# Minibinder substitutions against a DUF1795 domain-containing protein

Target, a DUF1795 domain-containing protein from Saccharospirillaceae: MKASQMKLGRSQKVTLAVLLVLMGVFYYLQWPTRVRPVPTPDIAVQLPVSGYTVWFEREPSREEHVAAGALTGPQQATNWQVNHRGINMLVQELVYSEGVLEQRMRQVMSDAIAADQAGFEGQLISHHSQGDAQVYRLQQEGGRTFVGVLMVHPPALVKVGIVYTGSERAARAQAILEKLL

Starting minibinder: MKESYLDFIAKEEFEDFLKDPDGFIERRLRPFRKTPPFQEVIRRLAENEDDEEARLQLGRYYAASYMAF

All structures and binding outcomes here are computed, not measured.

## Ala10 to Thr, Tyr66 to Leu

With Ala10 to Thr and Tyr66 to Leu, the binder is predicted to bind more weakly than the template, which at this point is the starting design. In the template, loop residue Ala10 lies against target Gly69 and shares a backbone hydrogen bond with it. Tyr66, in helix 4, rests on target Ala67 and Pro74, and its backbone bonds to target Gln92. The variant has no reliable docking geometry, so the loss cannot be traced to either site. The template stays.

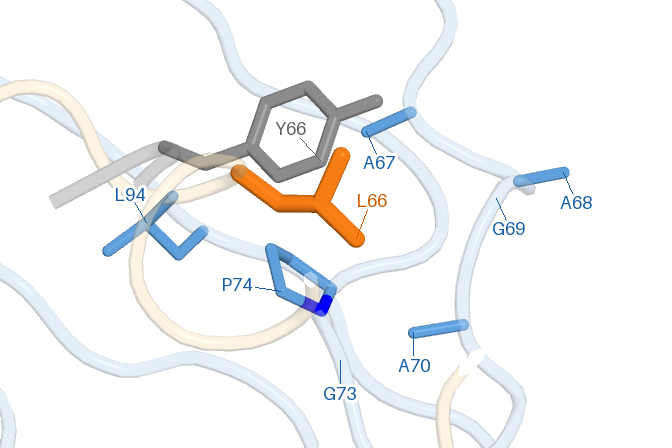
Tyr66 to Leu near target Ala67 and Pro74, with the old side chain gray, the new one orange and target residues blue. The close-ups each come from a single predicted structure, whose polar contacts are dashed; the text counts only contacts that most of the models share.

## Ala63 to Ser, Phe69 to Met

If Ala63 to Ser and Phe69 to Met are made, the binder is expected to bind about equally well. Ser63, like alanine, only grazes target Ala70, Gly73 and Pro74. The binder's terminal Phe69 sits against target Leu90, Gln92, Phe146, Lys159 and Gly161. Methionine keeps most of these, trading Gly161 for Val91 and Val160, so a flexible nonpolar chain seems able to replace the ring here. The template is kept.

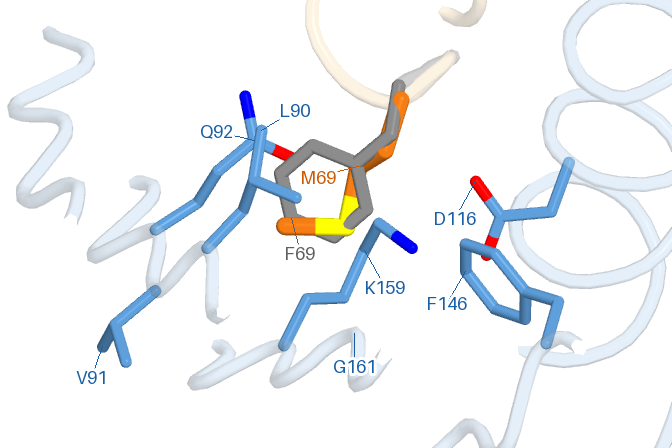
Phe69 to Met among target Leu90, Gln92, Phe146 and Lys159.

## Arg60 to His, Tyr66 to Val, Met67 to Ser, Phe69 to Ile

Computed for these four substitutions: much weaker binding, with no dependable placement on the target. Template Arg60 forms a salt bridge with target Asp111, which the shorter, mostly neutral histidine is unlikely to keep. Met67 lies against target Leu94, Asp111, Ala112 and Lys159. Shrinking it along with Tyr66 and Phe69 plausibly strips away too much nonpolar surface. None is adopted.

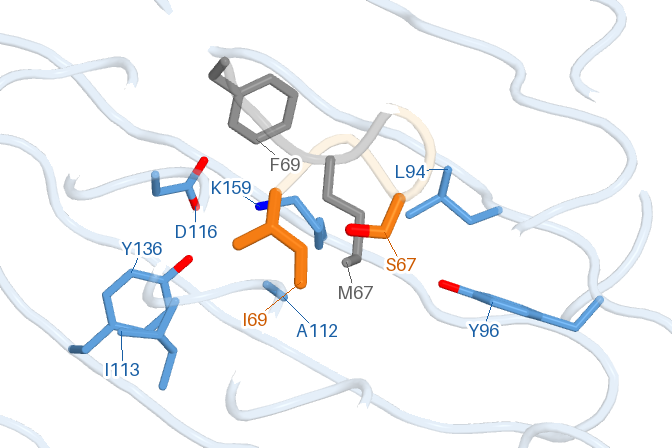
Phe69 to Ile and Met67 to Ser near target Leu94, Ala112 and Lys159.

## Asp7 to Glu, Ala10 to Pro, Asp22 to Glu, Tyr66 to Leu

If we introduce this set, the model gives far looser binding and no settled complex. Template Asp7 pairs with target Arg104, while Asp22 in helix 2 has no lasting contact. Proline lacks an amide hydrogen and restricts the backbone, so it could disrupt the pairing of binder position 10 with target Gly69, though its effect is not isolated. The template stands.

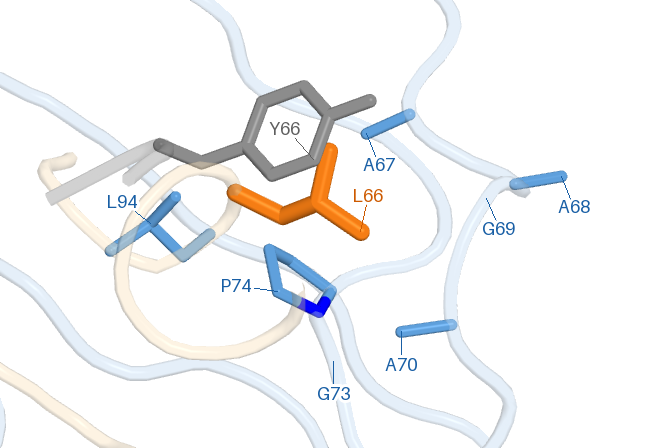
Tyr66 to Leu beside target Ala67, Gly69 and Pro74.

## Asp7 to Glu, Met67 to Gln

With Asp7 to Glu and Met67 to Gln, predicted binding is weaker than the template's. Glu7 keeps the charge but loses the salt bridge to target Arg104. Gln67 still meets target Leu94 and Ala112 and adds hydrogen bonds to target Tyr96 and the Val108 backbone, but no longer packs against Asp111 or Lys159. The new bonds may not repay the cost of putting a polar amide in a largely nonpolar site. Both substitutions are dropped.

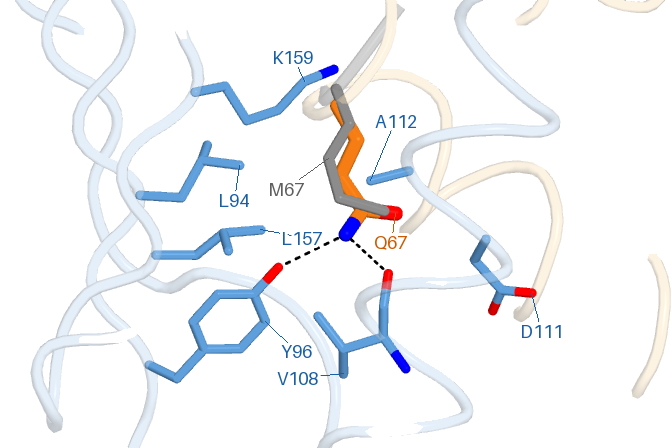
Met67 to Gln among target Leu94, Tyr96, Val108 and Ala112.

## Glu3 to Arg, Phe32 to Leu, Ala63 to Met, Phe69 to Gln

If these four are made, the binder is expected to bind far worse, and its position becomes uncertain. Template Glu3 forms a salt bridge with target Arg104, which arginine would repel. Phe32, in helix 2, covers target Ala115 and Ala118; leucine offers less surface. Met63 adds bulk close to the target, and Gln69 makes a nonpolar anchor polar. Any could contribute, and the template stays.

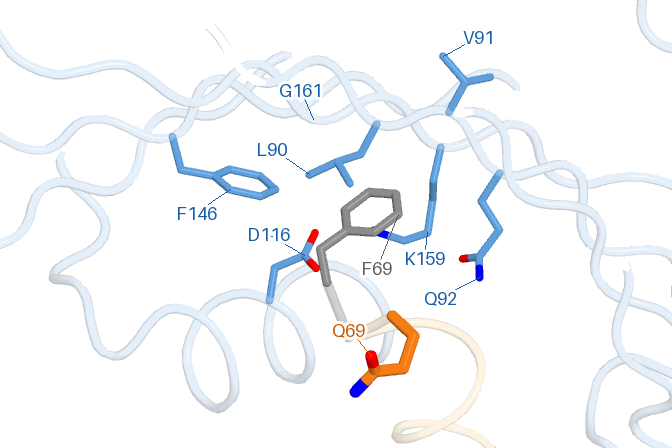
Phe69 to Gln near target Leu90, Gln92 and Phe146.

## Ala10 to Thr, Ala63 to Asn

Computed for Ala10 to Thr and Ala63 to Asn: tighter binding. Where Ala63 hardly reached the target, Asn63 hydrogen-bonds to target Thr72. Thr10 still lies on target Gly69, without the backbone bond. Binder Phe8 now rests on target Thr72, while Asp7 gives up target Arg104 and bonds to Thr72 through its backbone. A better hold on this target loop may explain the gain, though neither substitution is isolated. This variant becomes the template.

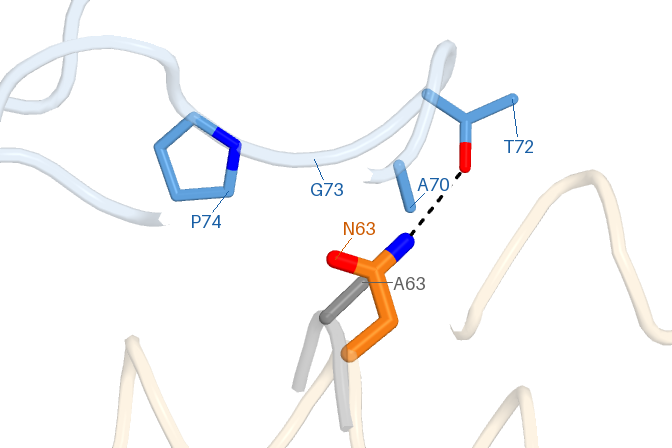
Ala63 to Asn beside target Ala70, Thr72, Gly73 and Pro74.

## Asp7 to Ser, Phe8 to Met, Asn63 to Glu, Phe69 to Val

If we introduce these four, what the model shows is much looser binding with no trustworthy arrangement. Binder Asp7, Phe8 and Asn63 all engage target Thr72, so that site is altered from several sides at once. Valine is also probably too short to reach from target Leu90 to Phe146 as Phe69 does. The template is kept.

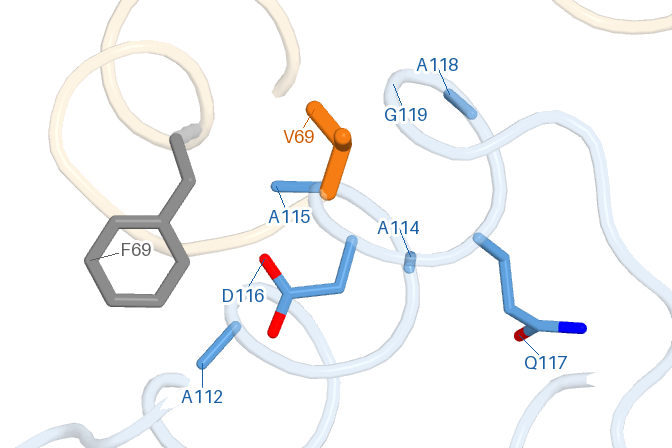
Phe69 to Val near target Ala112, Ala115 and Asp116.

## Ile9 to Met, Pro31 to Gln, Lys34 to His, Asn63 to Asp

This variant is predicted to bind far more weakly than the template and does not dock convincingly. Template Ile9 only brushes target Ala70, but Pro31 sits on target Ala118 and Lys34 forms a salt bridge with target Glu121. Histidine would probably weaken that bridge, and Asp63 cannot donate a side-chain hydrogen bond to target Thr72 as asparagine can. Nothing carries forward.

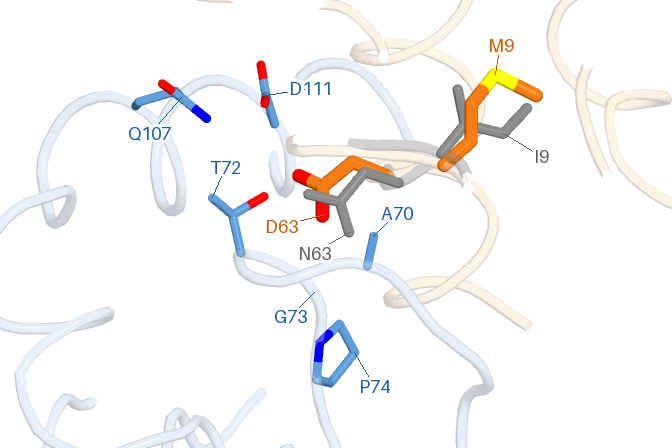
Asn63 to Asp and Ile9 to Met near target Ala70, Thr72 and Pro74.

## Thr10 to Pro, Phe32 to Trp, Met67 to Leu, Phe69 to Leu

If this set is made, the binder is expected to bind much worse, with no well-defined complex. Proline constrains the binder loop beside target Gly69. The other substitutions keep nonpolar character but change shape: Trp32 is bulkier over target Ala115 and Ala118, Leu67 branches beside target Leu94, and Leu69 has less reach toward target Phe146. Shape may matter as much as hydrophobicity. The template stands.

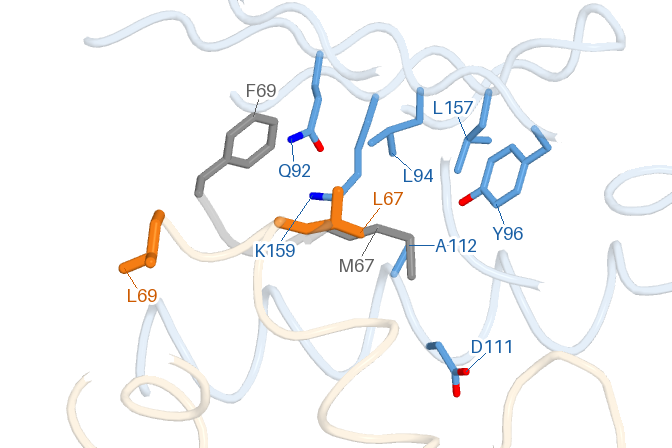
Met67 to Leu and Phe69 to Leu near target Gln92, Leu94 and Lys159.

## Phe8 to Gln, Arg60 to His, Met67 to Trp, Ala68 to Tyr

Computed for these substitutions: far weaker binding and no credible placement. The binder loses the Phe8 ring that covers target Thr72 and the Arg60 charge that pairs with target Asp111. Large rings replace Met67, which fits between target Leu94 and Ala112, and binder Ala68, which just reaches target Ala115. Crowding is possible but unconfirmed. The template stays.

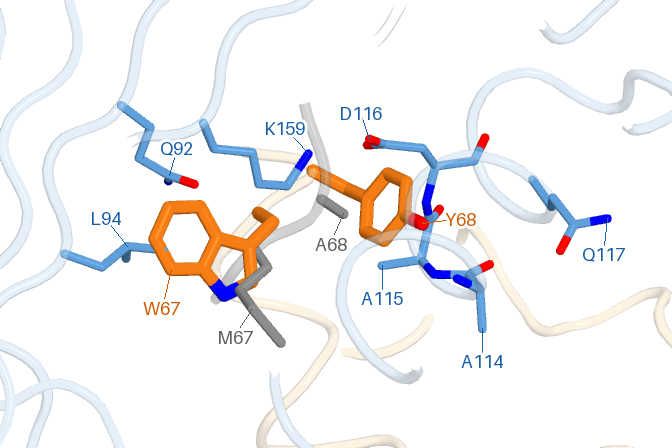
Met67 to Trp and Ala68 to Tyr near target Leu94, Ala115 and Lys159.

## Pro31 to Glu, Phe32 to Trp

If we introduce Pro31 to Glu and Phe32 to Trp, predicted binding is much looser and the docking is unresolved. The original pair covers target Ala115 and Ala118. That small nonpolar patch offers glutamate no charge partner and may not accommodate tryptophan's larger ring. Neither substitution is kept.

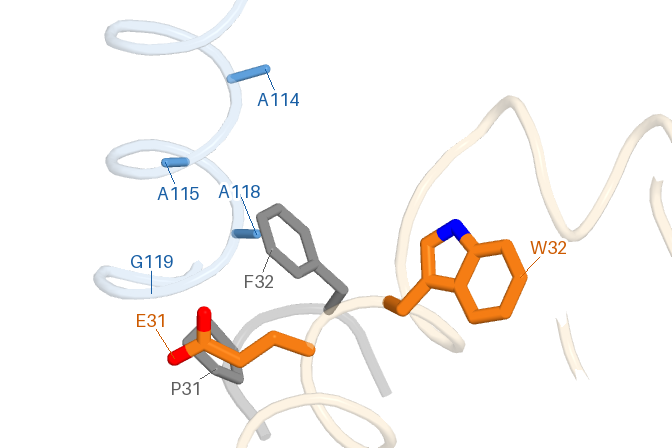
Phe32 to Trp and Pro31 to Glu over target Ala114, Ala115, Ala118 and Gly119.

## Asn63 to Leu, Phe69 to Trp

With Asn63 to Leu and Phe69 to Trp, the binder is predicted to bind far more weakly than the template, and in a different orientation. Leu63 cannot make the side-chain hydrogen bond to target Thr72 and lies against target Gln81 and Asn88. Trp69 leaves the site around target Leu90 and Phe146 for target His65 and Ala77. The lost bond, the larger ring or both may displace the binder. The template is kept.

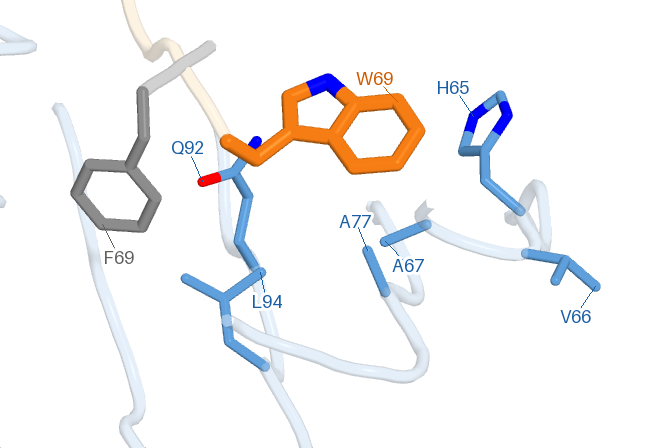
Phe69 to Trp with target His65, Ala77, Gln92 and Leu94.

## Ala68 to Phe, Phe69 to Met

If Ala68 to Phe and Phe69 to Met are made, the binder is expected to bind far worse, without a clear position on the target. Met69 was tolerated earlier, so suspicion falls on Phe68, which puts a ring where alanine skims target Ala115. That inference is tentative because the template has since changed. Both are dropped.

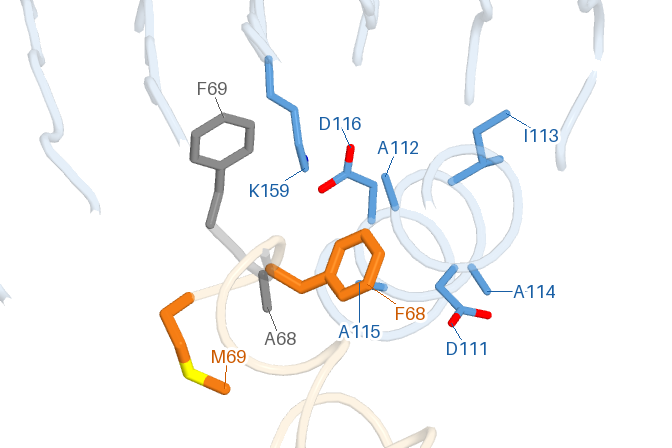
Phe69 to Met and Ala68 to Phe near target Ala112, Ala115 and Asp116.

## Asp16 to Ala, Gln39 to Arg, Gln57 to Glu, Tyr66 to Leu

Computed for these four substitutions: tighter binding. Binder positions 16, 39 and 57, in helices 1, 3 and 4, make no lasting target contact before or after. Leu66 keeps tyrosine's contact with target Pro74, but not those with Ala67 and Gln92. Nearby, binder Tyr62 gains a hydrogen bond to the target Ala68 backbone. Binder Phe32 extends to target Ala114, Thr10 moves from target Gly69 to Ala70, and Met67 stops packing against target Lys159.

The interface appears to resettle, but the contacts do not single out a cause. Leu66 also appeared in two variants with weaker predictions, so its value may depend on context. This variant becomes the template.

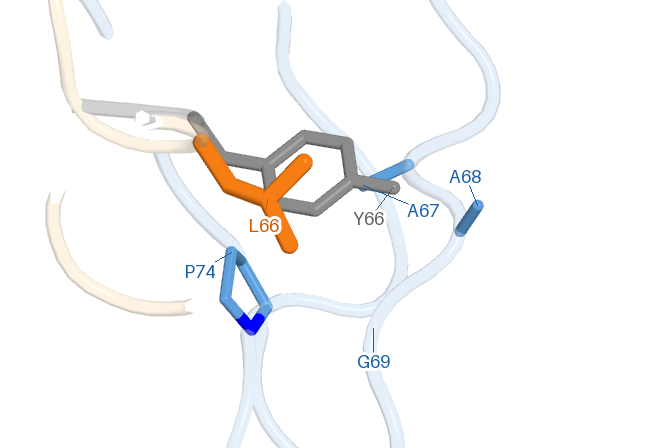
Tyr66 to Leu beside target Ala67, Ala68, Gly69 and Pro74.

## Asp7 to Glu, Thr35 to Val

If we introduce Asp7 to Glu and Thr35 to Val, the model gives much looser binding and no reliable complex. Asp7 holds target Thr72 through its backbone, which glutamate could also do, and loop residue Thr35 only grazes target Ala118. These contacts do not explain so large a drop; the binder's loop shapes may be disturbed. The template stays.

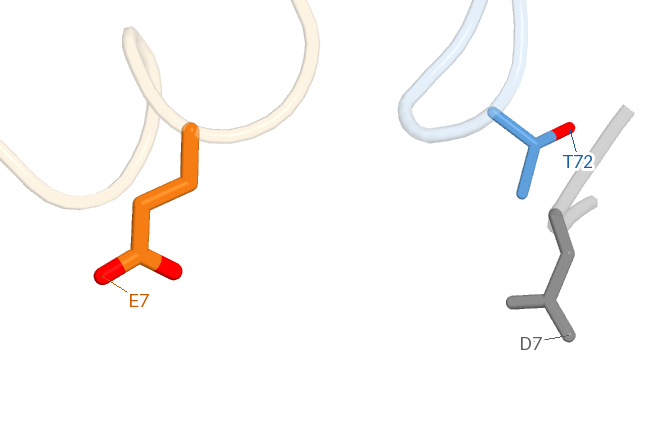
Asp7 to Glu beside target Thr72.

## Ile9 to Val, Leu66 to His, Ala68 to Leu, Phe69 to Ala

This variant is predicted to bind far more weakly than the template, with its placement in doubt. Alanine removes the Phe69 ring, which lies broadly across the target strands from Leu90 to Gly161, and this is a likely cost. His66 also brings polarity against target Pro74. Binder Ile9 and Ala68 make only slight contact in the template. None is adopted.

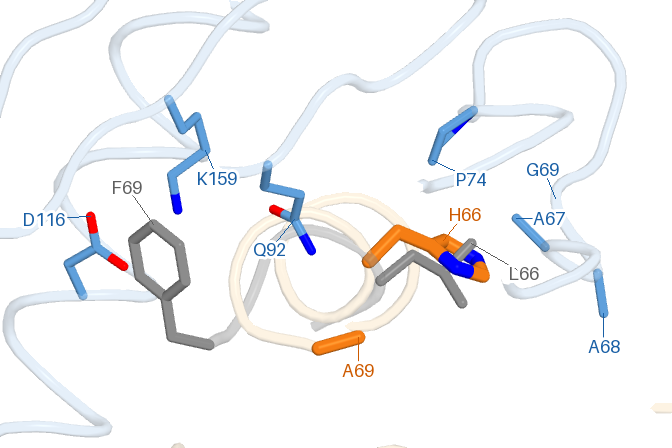
Phe69 to Ala and Leu66 to His near target Pro74, Gln92 and Lys159.

## Thr35 to Val, Met67 to Gln

If Thr35 to Val and Met67 to Gln are made, the binder is expected to bind much worse and has no secure docking. Met67 now nestles among target Leu94, Val108, Asp111 and Ala112, where an amide is probably a poorer match. Val35 loses threonine's hydroxyl at the interface edge. Each has already appeared in a variant predicted to be weaker, so either could contribute. The template is kept.

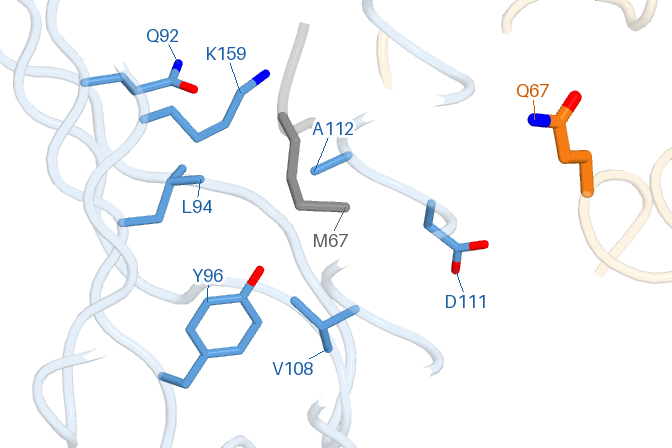
Met67 to Gln among target Leu94, Val108, Asp111 and Ala112.

## The resulting design and the target's preferences

The best design carries Ala10 to Thr, Asp16 to Ala, Gln39 to Arg, Gln57 to Glu, Ala63 to Asn and Tyr66 to Leu. It is predicted to bind far better than the start, with a confidently modelled interface.

Final sequence: MKESYLDFITKEEFEAFLKDPDGFIERRLRPFRKTPPFREVIRRLAENEDDEEARLELGRYYNASLMAF

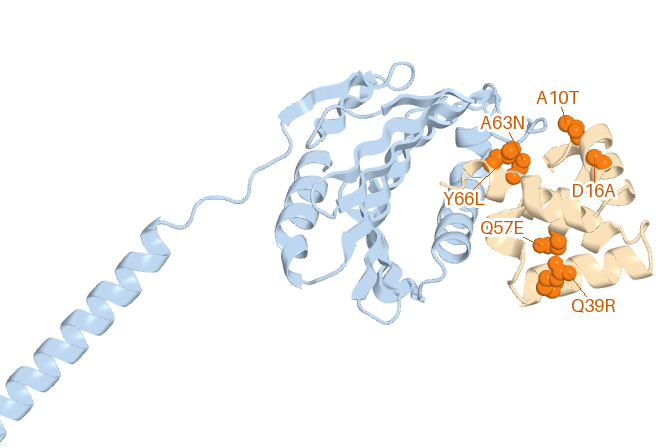
The final complex, with the target pale blue, the binder pale orange and side chains that differ from the start as orange spheres.

The predictions favor nonpolar anchors at the binder's C-terminus: Met67 against target Leu94, Val108 and Ala112, and Phe69 against the strands bearing Leu90, Phe146 and Lys159. Methionine can serve at 69 in at least one setting. Binder Pro31 and Phe32 suit the target's alanine patch at 114, 115 and 118.

Along the target loop from Ala68 to Pro74, the favored binder has Asn63 and the Asp7 backbone hydrogen-bonded to Thr72, Phe8 and Leu66 for packing, and Tyr62 bonded to the target backbone. Complementary charges complete the interface: binder Glu3 with target Arg104, Arg60 with Asp111, and Lys34 with Glu121.

The predictions disfavor variants with polar or reshaped residues at binder position 67, small, polar or oversized ones at 69, bulk at 68, tryptophan at 32, proline at 10, glutamate at 7 or valine at 35. Every variant combines substitutions, so these are patterns to avoid rather than isolated effects.